Student: An arginine in a loop stands out at this site on the GmrSD restriction endonucleases N-terminal domain-containing protein.

The target sequence is: MTRQTPAPLVHLSLSSSDRQVRELARSFRETFGLDLQPPYQRGRVWSDDQKVALIRSWLTGTPTGVVIFNDRATTEWQAANGYDPTERGEPIYACIDGQQRISAAIDWFEDQVAVPASWFDADDVIATEDTNDGPYVRWSGLTLPRQRHFANRALLTVATAHVATLQEEAAIYLLVNGGGTPQTDANMGNAARIAGHRPESTP

The starting minibinder is: SEEELFEKAEELLEKFEKAGGKNAEEIFKEMFSVLSKLSDESFDEFFALFLEAIANYSQDILKLFFKVGKEHEEENQ

Backbone model:
Amino acid sequence: MTRQTPAPLVHLSLSSSDRQVRELARSFRETFGLDLQPPYQRGRVWSDDQKVALIRSWLTGTPTGVVIFNDRATTEWQAANGYDPTERGEPIYACIDGQQRISAAIDWFEDQVAVPASWFDADDVIATEDTNDGPYVRWSGLTLPRQRHFANRALLTVATAHVATLQEEAAIYLLVNGGGTPQTDANMGNAARIAGHRPESTP
Amino acid sequence: SEEELFEKAEELLEKFEKAGGKNAEEIFKEMFSVLSKLSDESFDEFFALFLEAIANYSQDILKLFFKVGKEHEEENQ
Repeated sequence: MTRQTPAPLVHLSLSSSDRQVRELARSFRETFGLDLQPPYQRGRVWSDDQKVALIRSWLTGTPTGVVIFNDRATTEWQAANGYDPTERGEPIYACIDGQQRISAAIDWFEDQVAVPASWFDADDVIATEDTNDGPYVRWSGLTLPRQRHFANRALLTVATAHVATLQEEAAIYLLVNGGGTPQTDANMGNAARIAGHRPESTP
Repeated sequence: SEEELFEKAEELLEKFEKAGGKNAEEIFKEMFSVLSKLSDESFDEFFALFLEAIANYSQDILKLFFKVGKEHEEENQ
């Protein structure tokens, strides 16, 4: 196993901004479009437990990580693909990483997820449902002031790329997820190749 | 085994490379009969090799690969 690369590392220049989770779940998608299922995604779906855990993190202000988009409304994209998504009414952005967090947010704001009512002050809850784990509440079961408090404080950091091709988007996807799978020399070499570096010798 | 499946997928990738892109759709169909059985980790490892192998091809090859994968999923629902 070697840490050497066949060429110098190339910096992936991303621009970052914090955005409200509510914005990403609705008005951002309505205004710009966000492709949540680009073809290099495996379509993994989170369990209810994973969605509930994410909502808990937003309620407590615990970090929930960075999501990664590609902005396809660029001259480079148009040159490589022969079209501008804005002229076709297609999504301007693709979600390279973080699609399940955004999908969980959509589900929360659309009353598809229930969380324990005990997570809130009783005065903030106007409707509950009984479960085997006691009373649970959905988004619409919160008072309007409590909903506003959530919406103003739940943020996601969005890191945005400006790459021209699906191949480059897929390479970023694998680079980010490959960091969680470097178990062999081949895996380490493959991540470097995807990021535009030549692979090392493999066994 | 996972290792046997991965080796079969690599053999099909070599077949694709030797054919110079000919019969791509047929080869990709055989690939997905194997790839669909891999763990997500092994699939991503193979996909990295695949992207390297097609680096000099047009985007149409990658789009065909995704099209075949989607058709395979729909046939096995």

How do they meet?

Tutor: The structures here are computed, so every effect on binding is a prediction. That arginine, the target's R42, forms a salt bridge with binder D40, as does target R44. Binder helices 3 and 4 also rest against the target's Y40, L166, A170 and L174.

Student: The first trial mutates the binder with E41I+E45R. What happens?

Tutor: It is predicted to be very damaging. Neither helix 3 glutamate has a steady target contact, yet the variant has no reliable pose. The added net positive charge might suit an arginine-bearing site poorly, but the contacts offer no explanation.

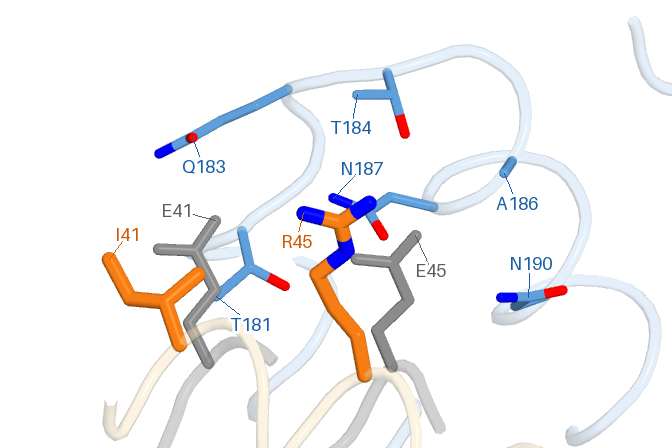
E41I+E45R is overlaid on the earlier pose near target Q183 and N187, with old side chains gray, new ones orange and target residues blue. Here and below, any dashes link polar atoms that lie close in one sampled model; the description keeps to bonds found in a majority of the models.

Student: What about L38K?

Tutor: Severe damage is predicted. Binder L38, in the loop before helix 3, makes no lasting target contact, and with lysine the binder cannot be placed confidently. Perhaps the loop needs a nonpolar side chain to hold its shape.

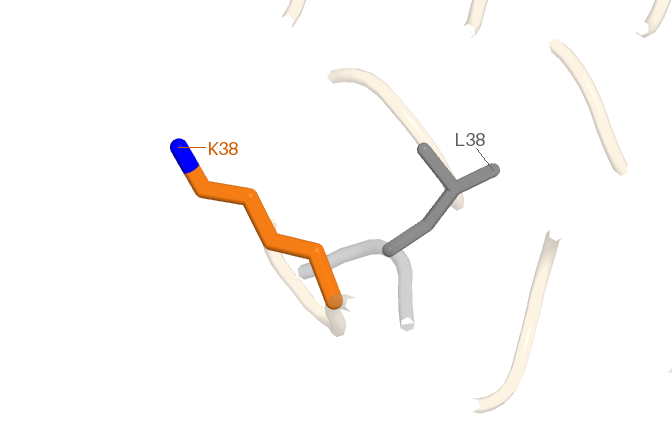
L38K is overlaid on the earlier pose, with no target residue close enough to draw.

Student: And D40W+L49S?

Tutor: That pair is predicted to be highly damaging, leaving no dependable pose. Tryptophan cannot replace the binder aspartate's salt bridges to target R42 and R44. L49 has no steady target contact, but serine could weaken the binder's fold, so either mutation may be responsible.

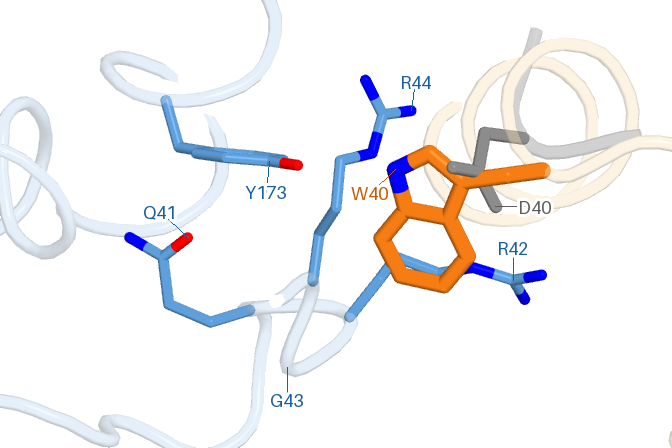
D40W is overlaid on the earlier pose near target R42 and R44.

Student: How does I54L+F66N fare?

Tutor: The prediction is heavy damage, with no credible placement. Binder I54 only grazes target Q167, whereas F66, on helix 4, lies against target P39 and Y40. A small polar amide probably covers those rings poorly, though I54L could contribute.

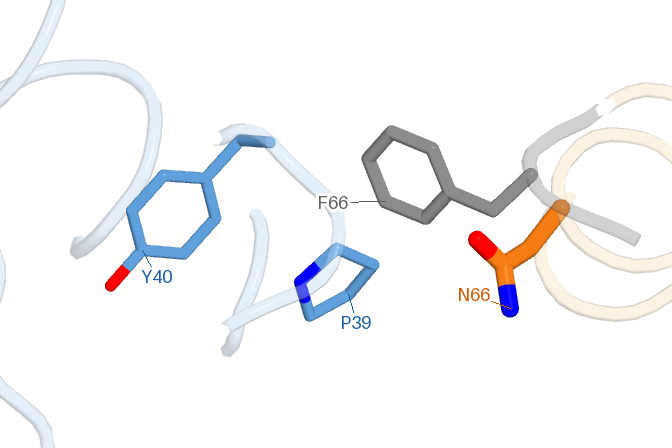
F66N is overlaid on the earlier pose beside target P39 and Y40.

Student: What does D44N+F47L do?

Tutor: It is predicted to be advantageous and becomes the best design so far. On helix 3, binder D44 rests on target L174; N44 keeps that contact, and both packs against and hydrogen-bonds to target Y173. Binder F47 touches target Y40, A170 and L174, while L47 keeps only L174. The pose shifts, and binder L38 gains a backbone hydrogen bond to target R42. A neutral amide may suit this largely nonpolar patch better than a charge, but the two mutations share the credit.

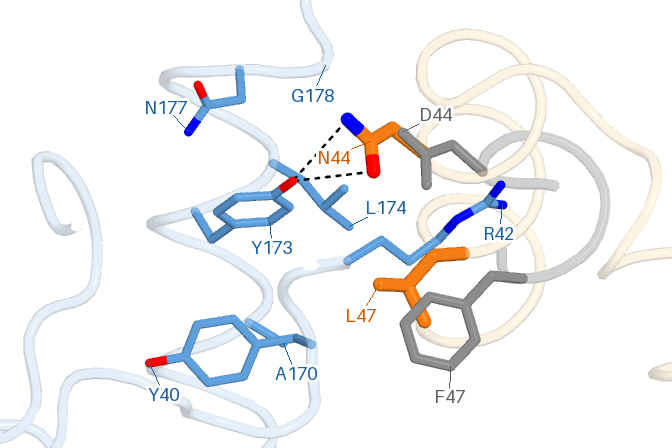
D44N+F47L is shown with target Y40, Y173 and L174.

Student: From that design, what about S39W+L62N?

Tutor: This is predicted to be damaging. Binder loop position 39 just brushes target R42 with either side chain. On helix 4, L62 packs against target Q167, which asparagine scarcely reaches. In the shifted pose, binder Q59 loses target T165, although L47 gains target Y40 and Y173, and S36 gains a backbone hydrogen bond to R42. Looser helix 4 packing may outweigh those gains.

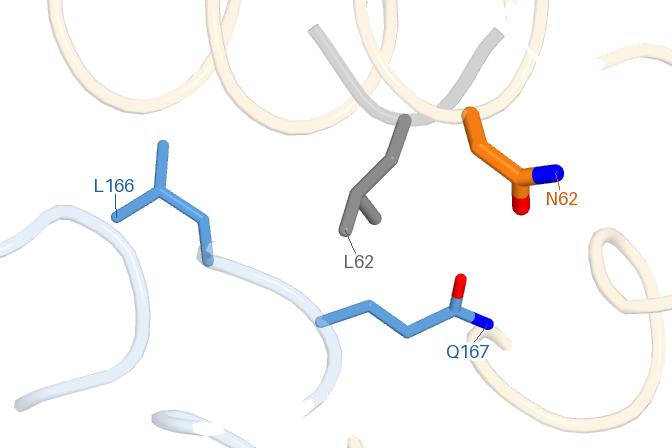
L62N is shown beside target L166 and Q167.

Student: And N44D+L47F+I54T+Q59N?

Tutor: Together they are predicted to be very damaging, with no trustworthy pose. The first two undo the previous gain, giving up the asparagine that bonds to target Y173. Binder I54 has only a glancing contact with Q167. Binder Q59 hydrogen-bonds to the backbone of target A80 and L166, which the shorter asparagine may not reach. No single cause is isolated.

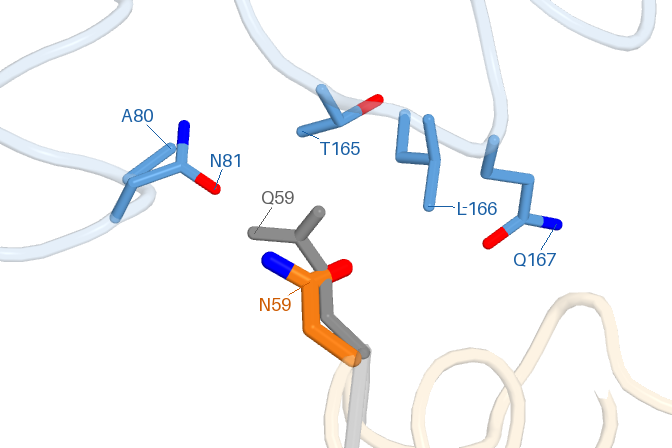
Q59N is overlaid on the earlier pose near target A80, T165 and L166.

Student: What comes of E14D+F66V?

Tutor: Severe damage is expected, and no convincing pose emerges. Binder E14, on helix 1, has no steady target contact. F66 spans target P39, Y40 and L166, and valine, although hydrophobic, is probably too small to do so.

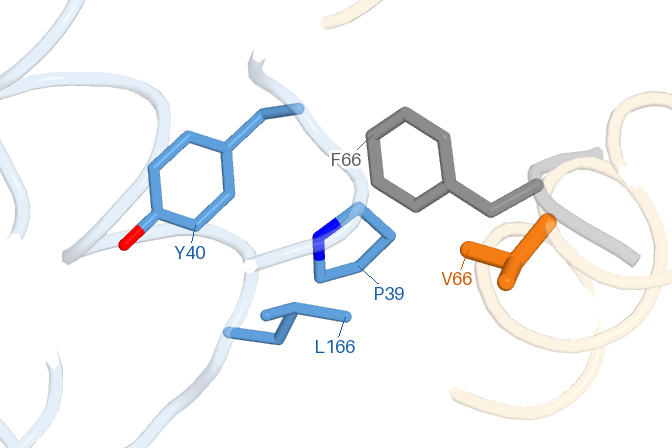
F66V is overlaid on the earlier pose near target P39, Y40 and L166.

Student: What about E14D+S39A?

Tutor: The pair is predicted to be tolerated, with no real gain, so it is not kept. The pose moves, but binder position 14 still lacks a steady contact, and alanine skims target R42 as serine does. Since E14D passes here, F66V is the likelier culprit in the previous trial.

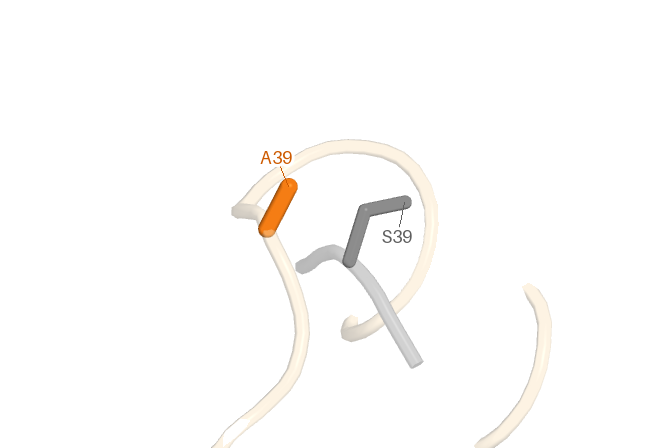
S39A is shown with no target residue close enough to draw.

Student: And L38M?

Tutor: It is predicted to be neutral, and leucine stays. Both residues hydrogen-bond to target R42 through the binder's backbone, which methionine leaves intact. Set beside the lysine result, this suggests a preference for an uncharged, nonpolar side chain.

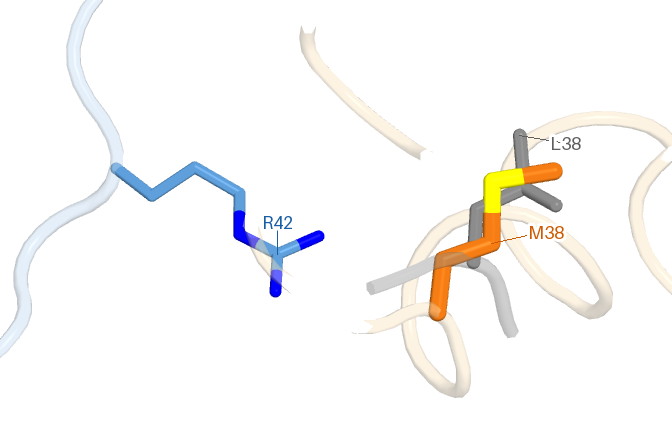
L38M is shown beside target R42.

Student: How about L47F+L62K?

Tutor: The models predict major damage and give no reliable pose. Binder L47 sits on target L174, and L62 on Q167. The starting design accommodates F47, so suspicion falls more on the lysine, which brings a charge to a packing position, though it is not isolated.

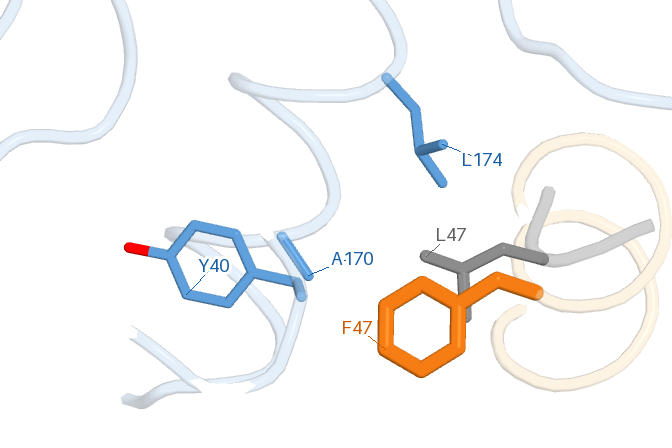
L47F is shown with target Y40, A170 and L174.

Student: What does L47W do alone?

Tutor: It is predicted to be strongly damaging. Leucine's contact with target L174 gives way to no dependable placement at all. The space between target Y40 and L174 presumably takes leucine or phenylalanine but not the larger indole.

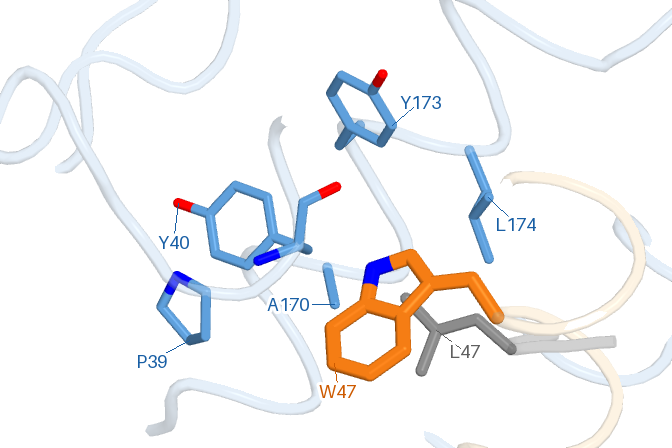
L47W is shown among target Y40, A170, Y173 and L174.

Student: And F32W+F43Y?

Tutor: This combination is predicted to be advantageous and is carried forward. Binder position 32, on helix 2, has no steady target contact either way. On helix 3, Y43 keeps phenylalanine's packing against target R42 and adds a hydrogen bond to the backbone of target Y40. The new hydroxyl is a plausible cause, but the pose shifts and W32 could help indirectly.

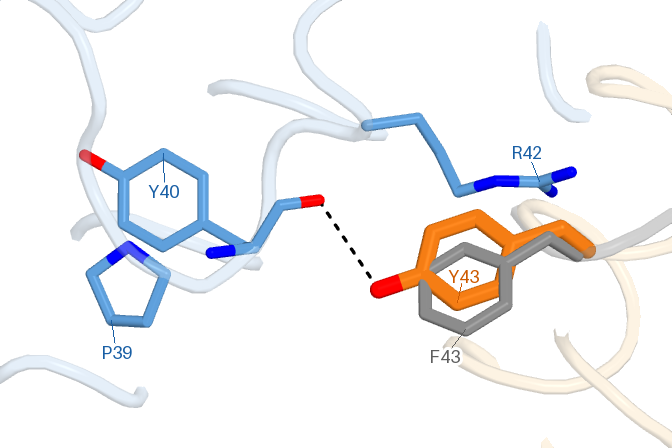
F43Y is shown with target P39, Y40 and R42, the old binder laid onto the new pose.

Student: What about S36A+S58P+Q59Y+D60S?

Tutor: The set is predicted to be advantageous, giving a new best design so far. Binder Q59 touches target T165 and hydrogen-bonds to the A80 backbone. Y59 instead lies against target N81, T165 and L166, hydrogen-bonding to N81 and the L166 backbone. Tyrosine seems to suit this mixed surface by offering both a ring and a polar tip. Binder position 36 still only grazes R42, and 58 and 60 make no steady contact. As the pose shifts, binder Y43 gains packing on target Y40, and L47 on Y173. The credit belongs to the whole set.

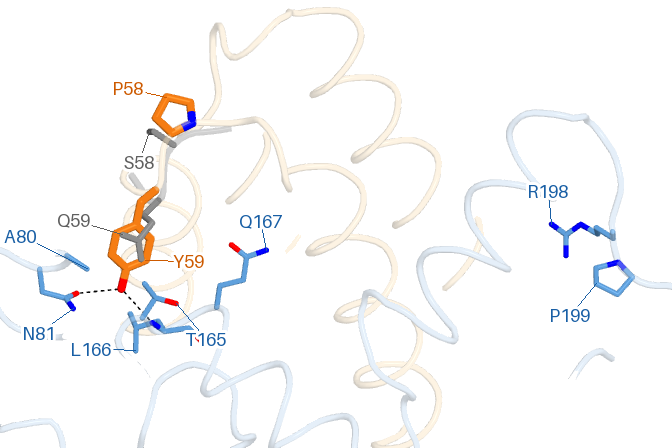
Q59Y+S58P is shown near target N81, T165 and L166.

Student: And S39W+Y59Q?

Tutor: Heavy damage is predicted, with no credible pose. Binder S39 by now has a backbone hydrogen bond to target R42, which a bulky tryptophan might disturb. Y59Q removes the ring lying against target N81, T165 and L166. Earlier designs manage with glutamine, and both trials containing S39W lose ground, so the tyrosine's loss may not be the whole cause.

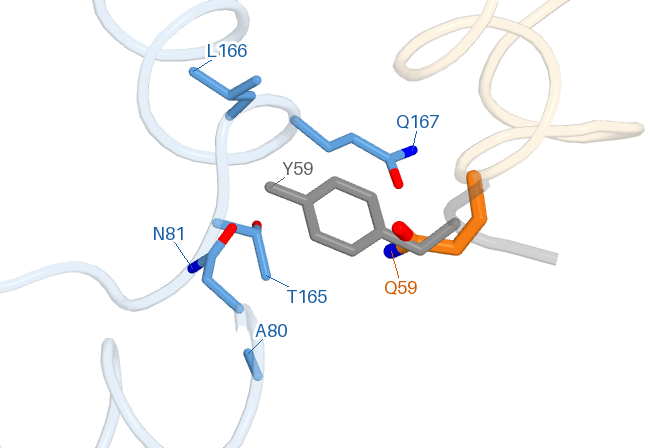
Y59Q is overlaid on the earlier pose near target N81, T165 and L166.

Student: What does E52L do?

Tutor: It is predicted to be advantageous and is kept. On helix 3, binder E52 hardly touches target P182 and N187, whereas leucine settles against Q183, A186 and N187. Target N187 also gains a backbone hydrogen bond from binder A48 and packing from L51, while binder L47 trades target Y173 for Y40. This lone mutation earns the credit, probably because a nonpolar side chain sits more closely on that target helix than a charged one.

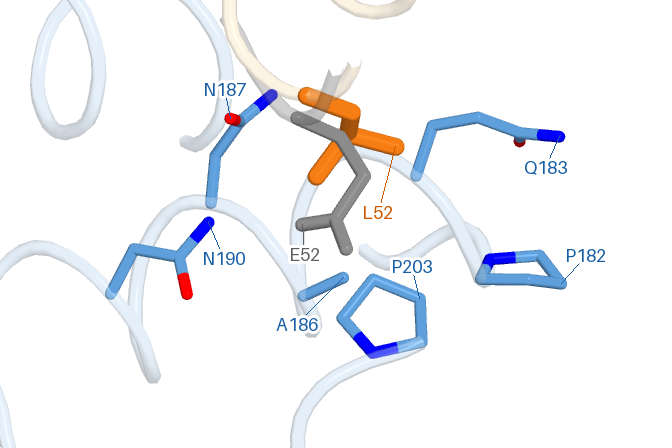
E52L is shown with target Q183, A186 and N187.

Student: Which design is best overall?

Tutor: The one carrying F32W+S36A+F43Y+D44N+F47L+E52L+S58P+Q59Y+D60S. It is predicted to be far better than the start, with a confidently modeled interface.

Its sequence is: SEEELFEKAEELLEKFEKAGGKNAEEIFKEMWSVLAKLSDESYNEFLALFLLAIANYPYSILKLFFKVGKEHEEENQ

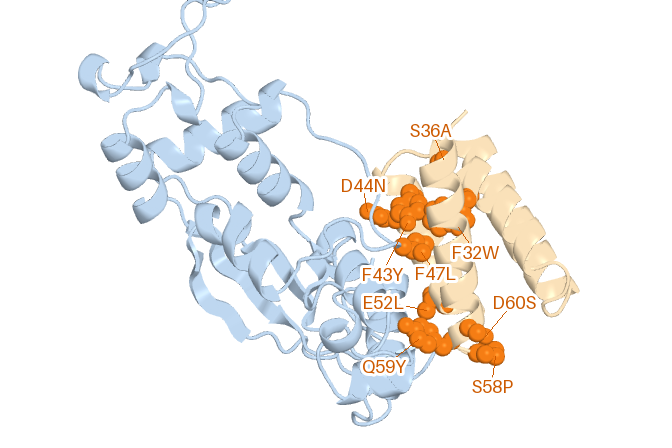
The final complex shows the target in pale blue, the binder in pale orange and the side chains that differ from the start as orange spheres.

Student: So what does this target want from a binder?

Tutor: Around target R42 and R44, the predictions favor an acidic binder D40, backbone hydrogen bonds from binder 36, 38 and 39, a nonpolar residue at 38 and a small one at 39. Along helix 3, they favor tyrosine at 43 to reach the backbone of target Y40, a neutral amide at 44 for Y173, leucines at 47 and 51 against L174, and leucine at 52 against the helix bearing N187. On helix 4, they favor tyrosine at 59 by target N81, leucine at 62 on L166 and Q167, and phenylalanine at 66 over P39 and Y40.

They argue against lysine at binder 38 and tryptophan at 47. Less firmly, because these mutations come with others, they disfavor tryptophan at 39 or 40, polar residues at 62, small ones at 66, and replacing the glutamates at 41 and 45.